The target is an FeS cluster biogenesis domain-containing protein from Bacillus.

Target sequence: MNITITEKAAEALKQKMKTPSSYIKLHYDTEGCGCSVDGVPVLWLVDSKNQEDEVVETNKYPILVEKSKKLFFDDCLTLDWNPNGTFQLKSANEILNGWMTLVDKTGRD

Starting nanobody, numbered sequentially along the chain: QLQLVESGGGLVQAGGSMRLSCAASRNLRIPQSGWHRQAPGKQRELVAKIIRDTPSTADSVKGRFTISRDNTKNTVYLQMNSLKVEDTAVYYCAALDTRSGEDYWGQGTQVTVSS

In silico complex, binder last:
Amino acid sequence: MNITITEKAAEALKQKMKTPSSYIKLHYDTEGCGCSVDGVPVLWLVDSKNQEDEVVETNKYPILVEKSKKLFFDDCLTLDWNPNGTFQLKSANEILNGWMTLVDKTGRD
Amino acid sequence: QLQLVESGGGLVQAGGSMRLSCAASRNLRIPQSGWHRQAPGKQRELVAKIIRDTPSTADSVKGRFTISRDNTKNTVYLQMNSLKVEDTAVYYCAALDTRSGEDYWGQGTQVTVSS
């Protein structure tokens, strides 16, 4: 699994991560469909790495991905930033989530 | 080409409800649709989106707004409940062609929430 973060996305993450000890997690959300193959990638800010999390090194920030969910992602992903203030996750062939926010899952707020 | 037409906007009192509709001019195989809003002097922001059958909403409207889609009518809806004055904005329907990266936008509909 290879994740590239664009310069604009990295700057946006820096602005949103305000505190120094948070992790960025690429979570595969299956709640809306009840089917694991129809999940939606979402972007979380979390306090800690869980036992089931794998650290994916990138050209910028490391990203947590659940080990059991890695198979639902393409091998090569790009995390980009939209002019309208959202993130975009794409593969070589398609946009997987075109308007993502960084959802704060930390113990704050 | 593909056209998105919003309807349902207008004036509503705080605490009230309103439903926006976004009709597409042709049958869409668009896996991603959404609603964005722009208040005066603010940047346009994502309010709600639906990817295939999975909806989500921005934190600022969580629990108050619901996005849904009727594929038989090529229409996406935004149900807005417990409206606040800060929800006053122009609301834009959007669709994303996930293969080309091309996005489509409606012309917007004004929602004004009075106290």

All structures here are computed, and so is the direction of every change in binding; neither has been confirmed by measurement.

## Trial 1: Q32F+T54K

Making Q32F+T54K in the binder is expected to reduce affinity. In the starting design, Q32 in CDR1 hydrogen-bonds to the backbone of target I95, L96 and G98, while T54 in CDR2 rests against target G32 and V40. Phenylalanine cannot make those bonds, a plausible cost, but the variant has no reliable bound model and neither swap can be singled out.

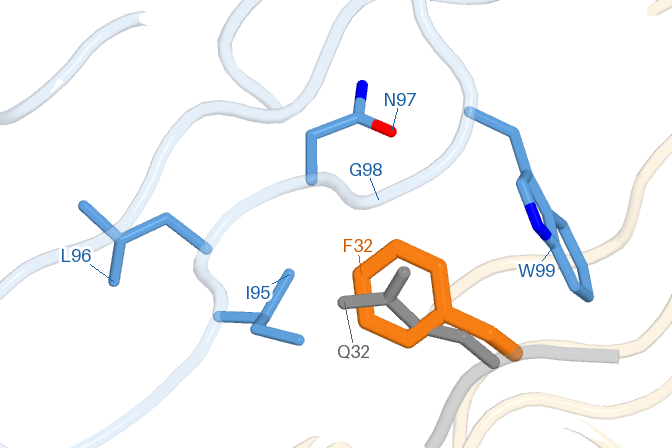
Q32F beside target I95 to W99, with the old side chain in gray, the new one in orange and target residues in blue. In every panel, a dashed line is a polar contact in that particular model; the description keeps to bonds found in a majority of the models.

## Trial 2: Q32Y+K49N

With Q32Y+K49N, predicted affinity falls. The binder's K49, in CDR2, hydrogen-bonds to target N97 and the backbone of W99, and also lies against that tryptophan. Asparagine may be too short for this job, and tyrosine too bulky to replace Q32, though the new contacts cannot be modelled with confidence.

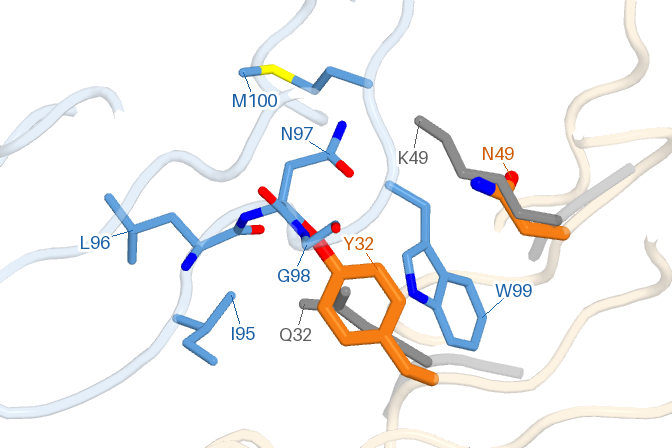
Q32Y+K49N with the target stretch from I95 to M100.

## Trial 3: S33R+T98Y

S33R+T98Y is predicted to destabilize the complex. S33 in CDR1 only grazes target W99, while T98 in CDR3 leans on target I95 and shares a backbone hydrogen bond with it. Both replacements are much larger, so crowding is possible, but there is no dependable structure to check.

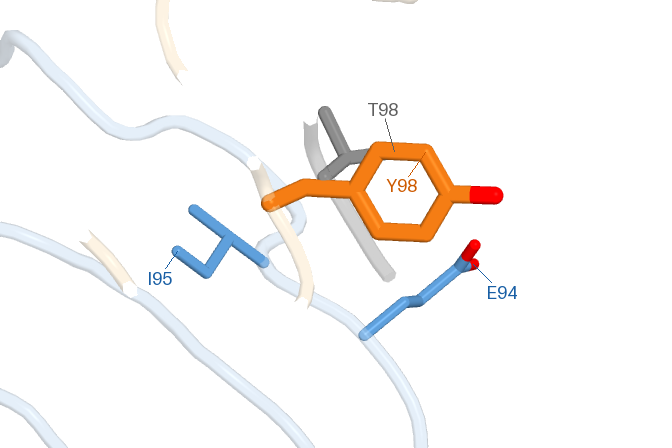
T98Y near target E94 and I95.

## Trial 4: R52S+L96W

The pair R52S+L96W is inferior by the score. R52 in CDR2 hydrogen-bonds to the backbone of target D38 and G39, and the binder's L96 in CDR3 nestles against target I95, G98 and W99. How the variant sits is uncertain; serine may lack the reach, and tryptophan may overfill the leucine's space.

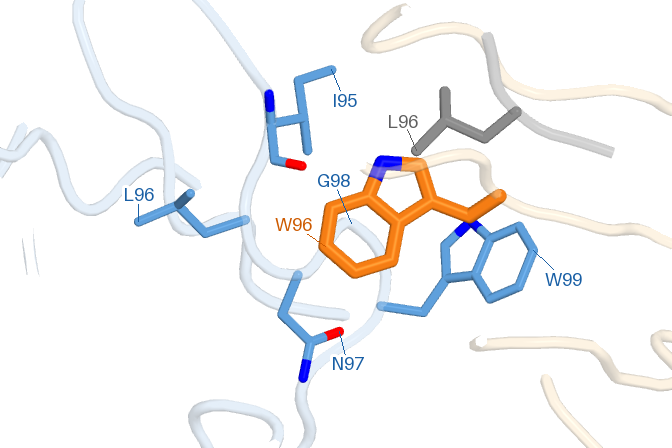
The binder's L96W with target I95 to W99.

## Trial 5: I51W+D53L

Two CDR2 swaps, I51W+D53L, lower predicted affinity. I51 fits against target V40 and N97, whereas its neighbor D53 hardly reaches target G32. A large ring at 51 could disturb that fit, but this is a guess, since no trustworthy placement emerges.

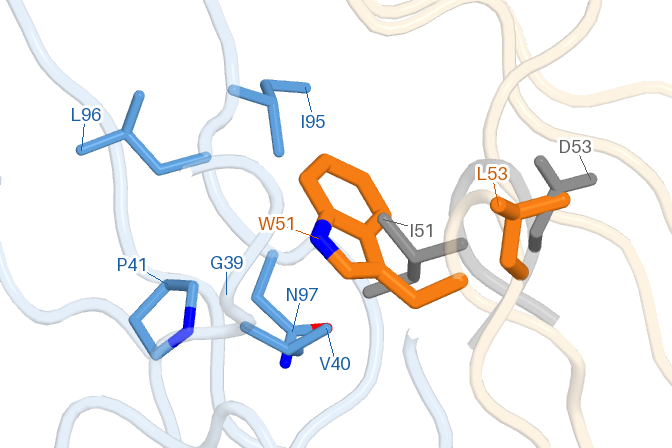
I51W+D53L with target residues including V40, P41 and N97.

## Trial 6: L96T+G101K

In CDR3, L96T+G101K is expected to reduce affinity. Threonine offers less nonpolar surface to target I95 and W99, and lysine adds bulk and charge where glycine only brushes I95. Either could matter, and the binding geometry is unresolved. The starting nanobody remains the best design so far.

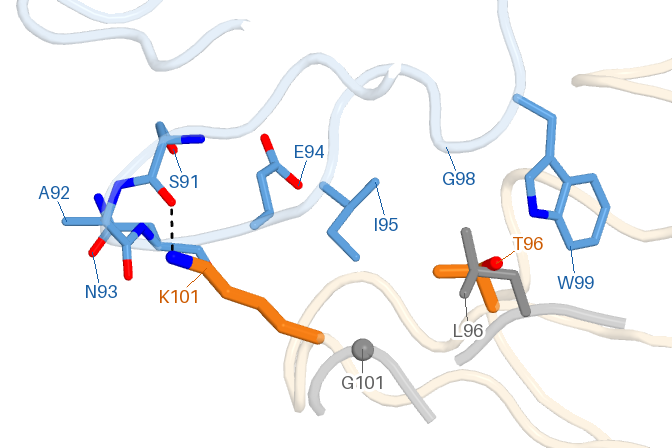
L96T+G101K with target S91 to I95, G98 and W99.

## Trial 7: Q32E

The single swap Q32E is predicted to stabilize the complex. Glutamine bonds to the backbone of target I95, L96 and G98 and rests on N97; glutamate instead bonds to the backbone of G98 and W99 and lies against both. A carboxylate is a good acceptor for backbone NH groups, which may be why it suits this loop. This becomes the best design so far.

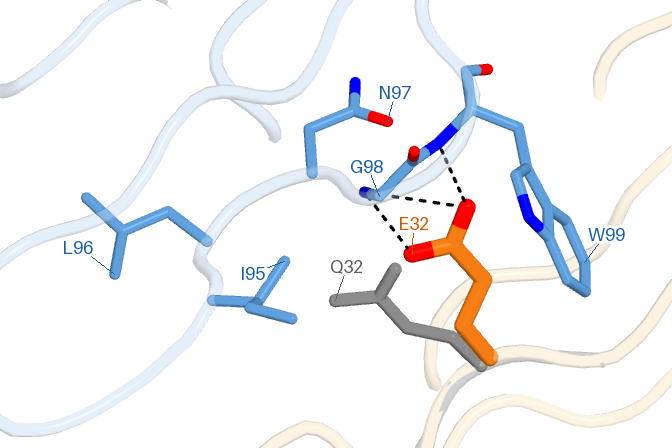
Q32E alongside target I95 to W99.

## Trial 8: I51Q+A94W

Predicted affinity falls sharply with I51Q+A94W. The small A94 in CDR3 sits directly against target W99, where a tryptophan probably has no room. Glutamine at binder position 51 also puts a polar group where isoleucine meets target V40. Without a credible bound model, both explanations remain tentative.

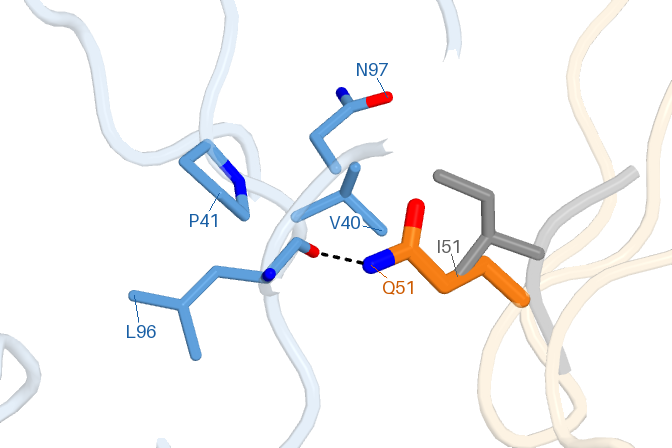
I51Q with target V40, P41, L96 and N97.

## Trial 9: R99K

R99K in CDR3 leaves predicted affinity about the same. Arginine only skims target N93, while lysine lies against target E94 and forms a salt bridge with it. Pairing charges means giving up some of their contact with water, which may cancel the benefit. The swap is not kept.

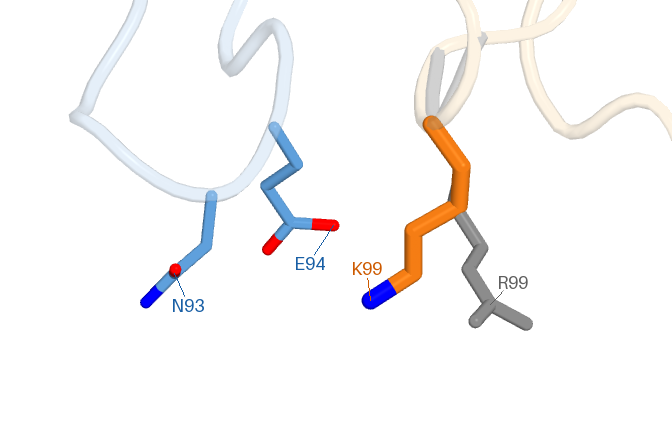
R99K near target N93 and E94.

## Trial 10: S33Q+L96F

S33Q+L96F is far inferior by the score. Both binder positions are near target W99, the serine marginally and the leucine in close contact. Enlarging them together may crowd that tryptophan, although the variant cannot be placed reliably enough to tell.

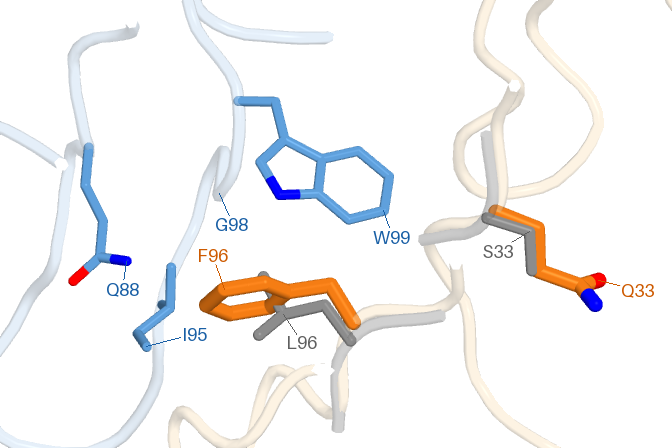
S33Q+L96F with target Q88, I95, G98 and W99.

## Trial 11: S33T+R99K

S33T+R99K is expected to enhance affinity. The binder's K99 again forms a salt bridge with target E94, T33 grazes target W99 just as serine does, and binder R52 loses its bond to the backbone of target D38. Since R99K alone changes little, the gain seems to need T33, though the contacts do not show why. Both swaps are carried forward.

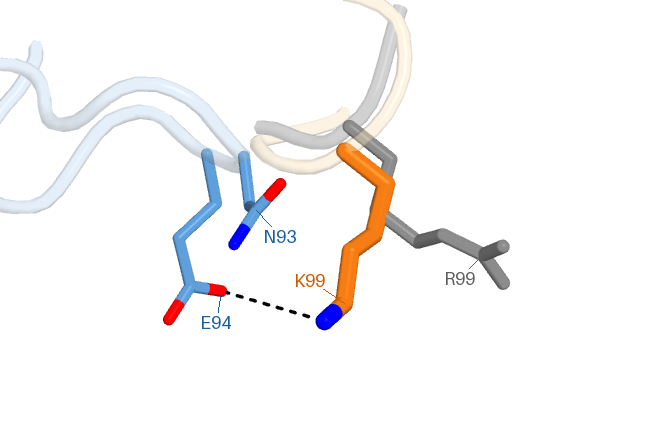
R99K, one swap of the pair, with target N93 and E94.

## Trial 12: I51L+T54R

The modelled interface improves with I51L+T54R in CDR2. Leucine keeps isoleucine's contacts with target V40 and N97. Arginine gives up threonine's contact with target G32, stays against V40, and reaches D29 with both a salt bridge and a hydrogen bond to its backbone. That pairing is a likely source of the gain, but the swaps are not tested separately. Both join the best design so far.

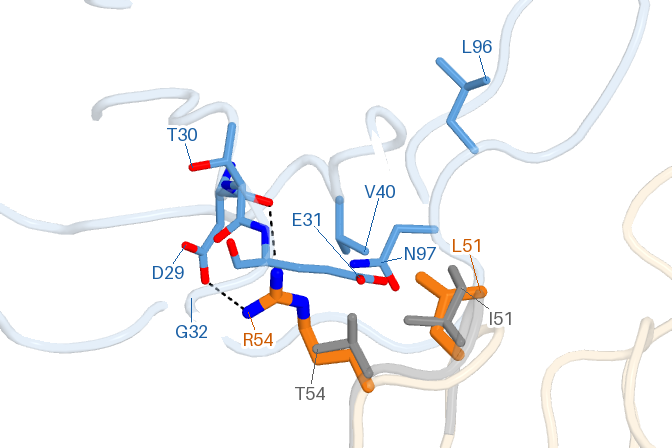
I51L+T54R with target residues including D29, G32, V40 and N97.

## Trial 13: T98S

T98S makes essentially no difference to predicted affinity. Serine keeps both the contact with target I95 and the backbone-to-backbone hydrogen bond, suggesting that threonine's extra methyl group adds little. The binder retains T98.

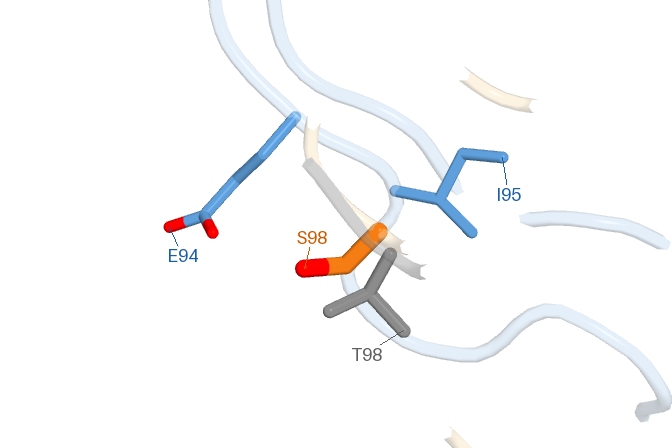
T98S beside target E94 and I95.

## Trial 14: L96T

With L96T alone, the modelled interface deteriorates. The binder's leucine presses against target I95, G98 and W99, but threonine scarcely reaches I95 and W99. This time the cost belongs to a single swap, and it probably reflects lost hydrophobic packing.

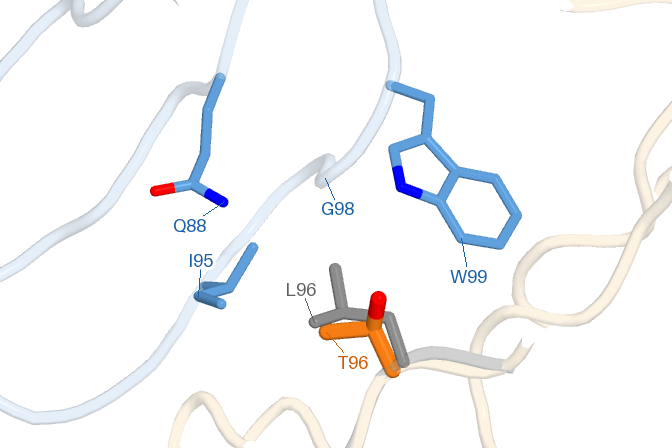
The binder's L96T with target Q88, I95, G98 and W99.

## Trial 15: I30Y

I30Y in CDR1 is about level with the best design so far. Neither side chain makes lasting contact with the target, which may explain the tolerance. Binder R54 picks up a contact with target T30 to no evident benefit, and the swap is dropped.

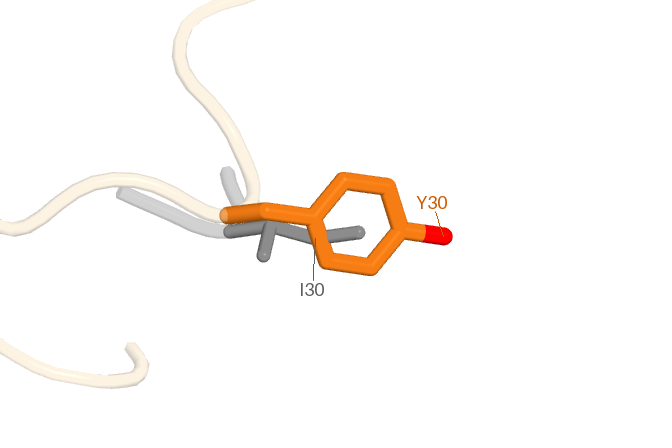
I30Y, with no target residue close enough to be drawn.

## Trial 16: T33L+R54G

T33L+R54G is predicted to destabilize the complex. Leucine, like threonine, only brushes target W99. Glycine loses arginine's hold on target D29 and V40 and barely reaches C33. A new contact between binder P55 and target C33 apparently does not compensate. The missing arginine is the likelier cause, though leucine may contribute.

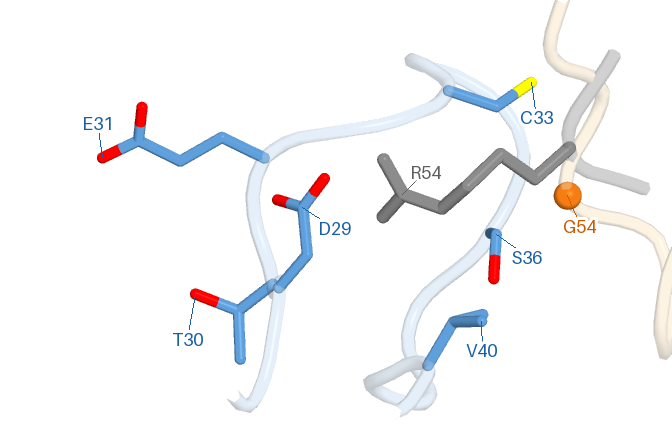
R54G with target residues including D29, C33 and V40.

## Trial 17: E32V+R54S

E32V+R54S is expected to reduce affinity greatly. Valine cannot reproduce glutamate's hydrogen bonds to the backbone of target G98 and W99, and serine cannot form a salt bridge with target D29. No convincing bound arrangement emerges, consistent with removing two polar anchors at once.

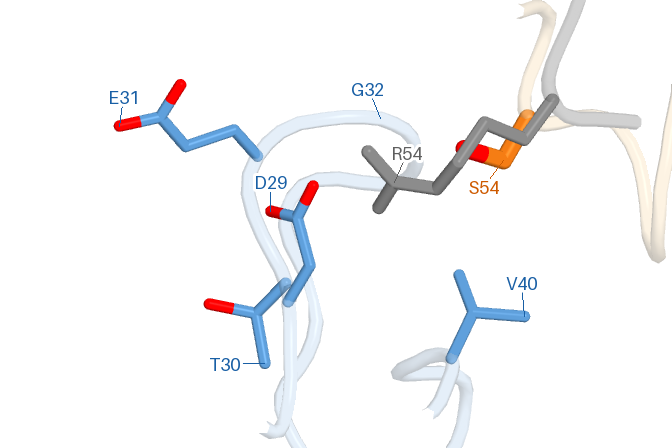
R54S with target D29 to G32 and V40.

## Trial 18: R54P+T98R

The modelled interface deteriorates markedly with R54P+T98R. Proline rests on target G32 but loses the contacts with D29 and V40, and it may also constrain CDR2. The binder's R98 keeps the backbone bond to target I95, no longer lies against it, and gains a salt bridge with target E94. Even with binder R52 now touching target V40, the additions do not appear to repay the losses.

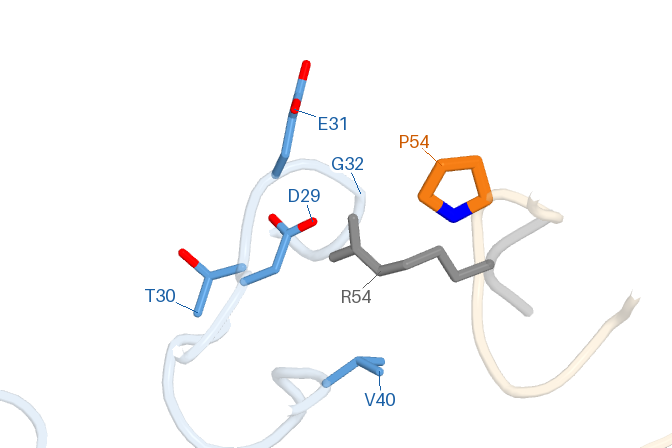
R54P with target residues including D29, G32 and V40.

## Trial 19: K99R

After the reversal K99R, predicted affinity holds roughly steady. The salt bridge to target E94 disappears, leaving only glancing contact with N93 and E94. This again suggests that the bridge is worth little, and points to S33T as the useful swap in trial 11. K99 stays.

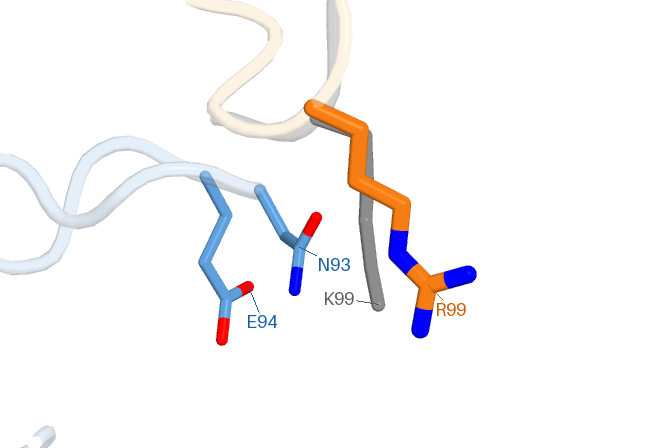
K99R next to target N93 and E94.

## What this target wants

The best design overall comes from trial 12 and carries Q32E+S33T+I51L+T54R+R99K. It is far superior to the starting nanobody by the score, and its interface is predicted with moderate confidence.

Final sequence: QLQLVESGGGLVQAGGSMRLSCAASRNLRIPETGWHRQAPGKQRELVAKILRDRPSTADSVKGRFTISRDNTKNTVYLQMNSLKVEDTAVYYCAALDTKSGEDYWGQGTQVTVSS

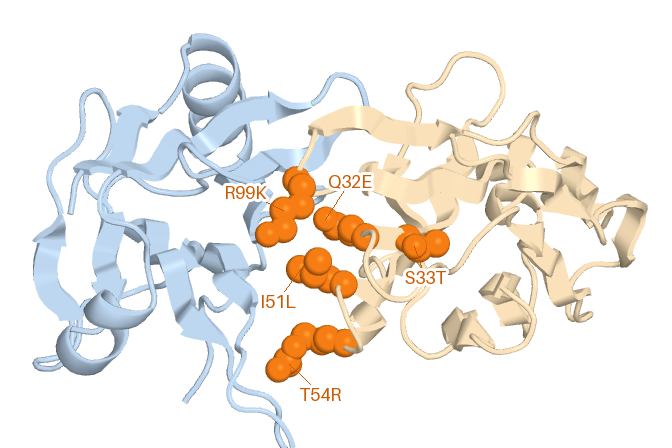
The whole final complex, with the target in pale blue, the binder in pale orange and side chains that differ from the start as orange spheres.

The predictions favor a binder that closely surrounds target W99. Binder E32, K49, A94 and L96 all lie against it, as do framework residues H36 and L46. Of the residues tried, glutamate does best at binder position 32, where it accepts hydrogen bonds from the target backbone, and leucine does best at 96. Binder H36 and K49 add hydrogen bonds to target N84 and N97 respectively, though their individual worth is untested.

At a second patch, the predictions favor an aliphatic residue at binder position 51, against target V40 and N97, and an arginine at 54 that can reach target D29. Threonine is preferred at binder position 33 for reasons the contacts leave open. Position 98 pairs with target I95 through its backbone and accepts threonine or serine, while binder positions 30 and 99 tolerate the swaps tried.

The changes to avoid are shortening binder L96, giving up E32 or R54, and putting aromatic rings at 32, 51, 94, 96 or 98, although only the first is tested in isolation. A salt bridge to target E94 looks attractive in a model, but by itself it adds little predicted affinity.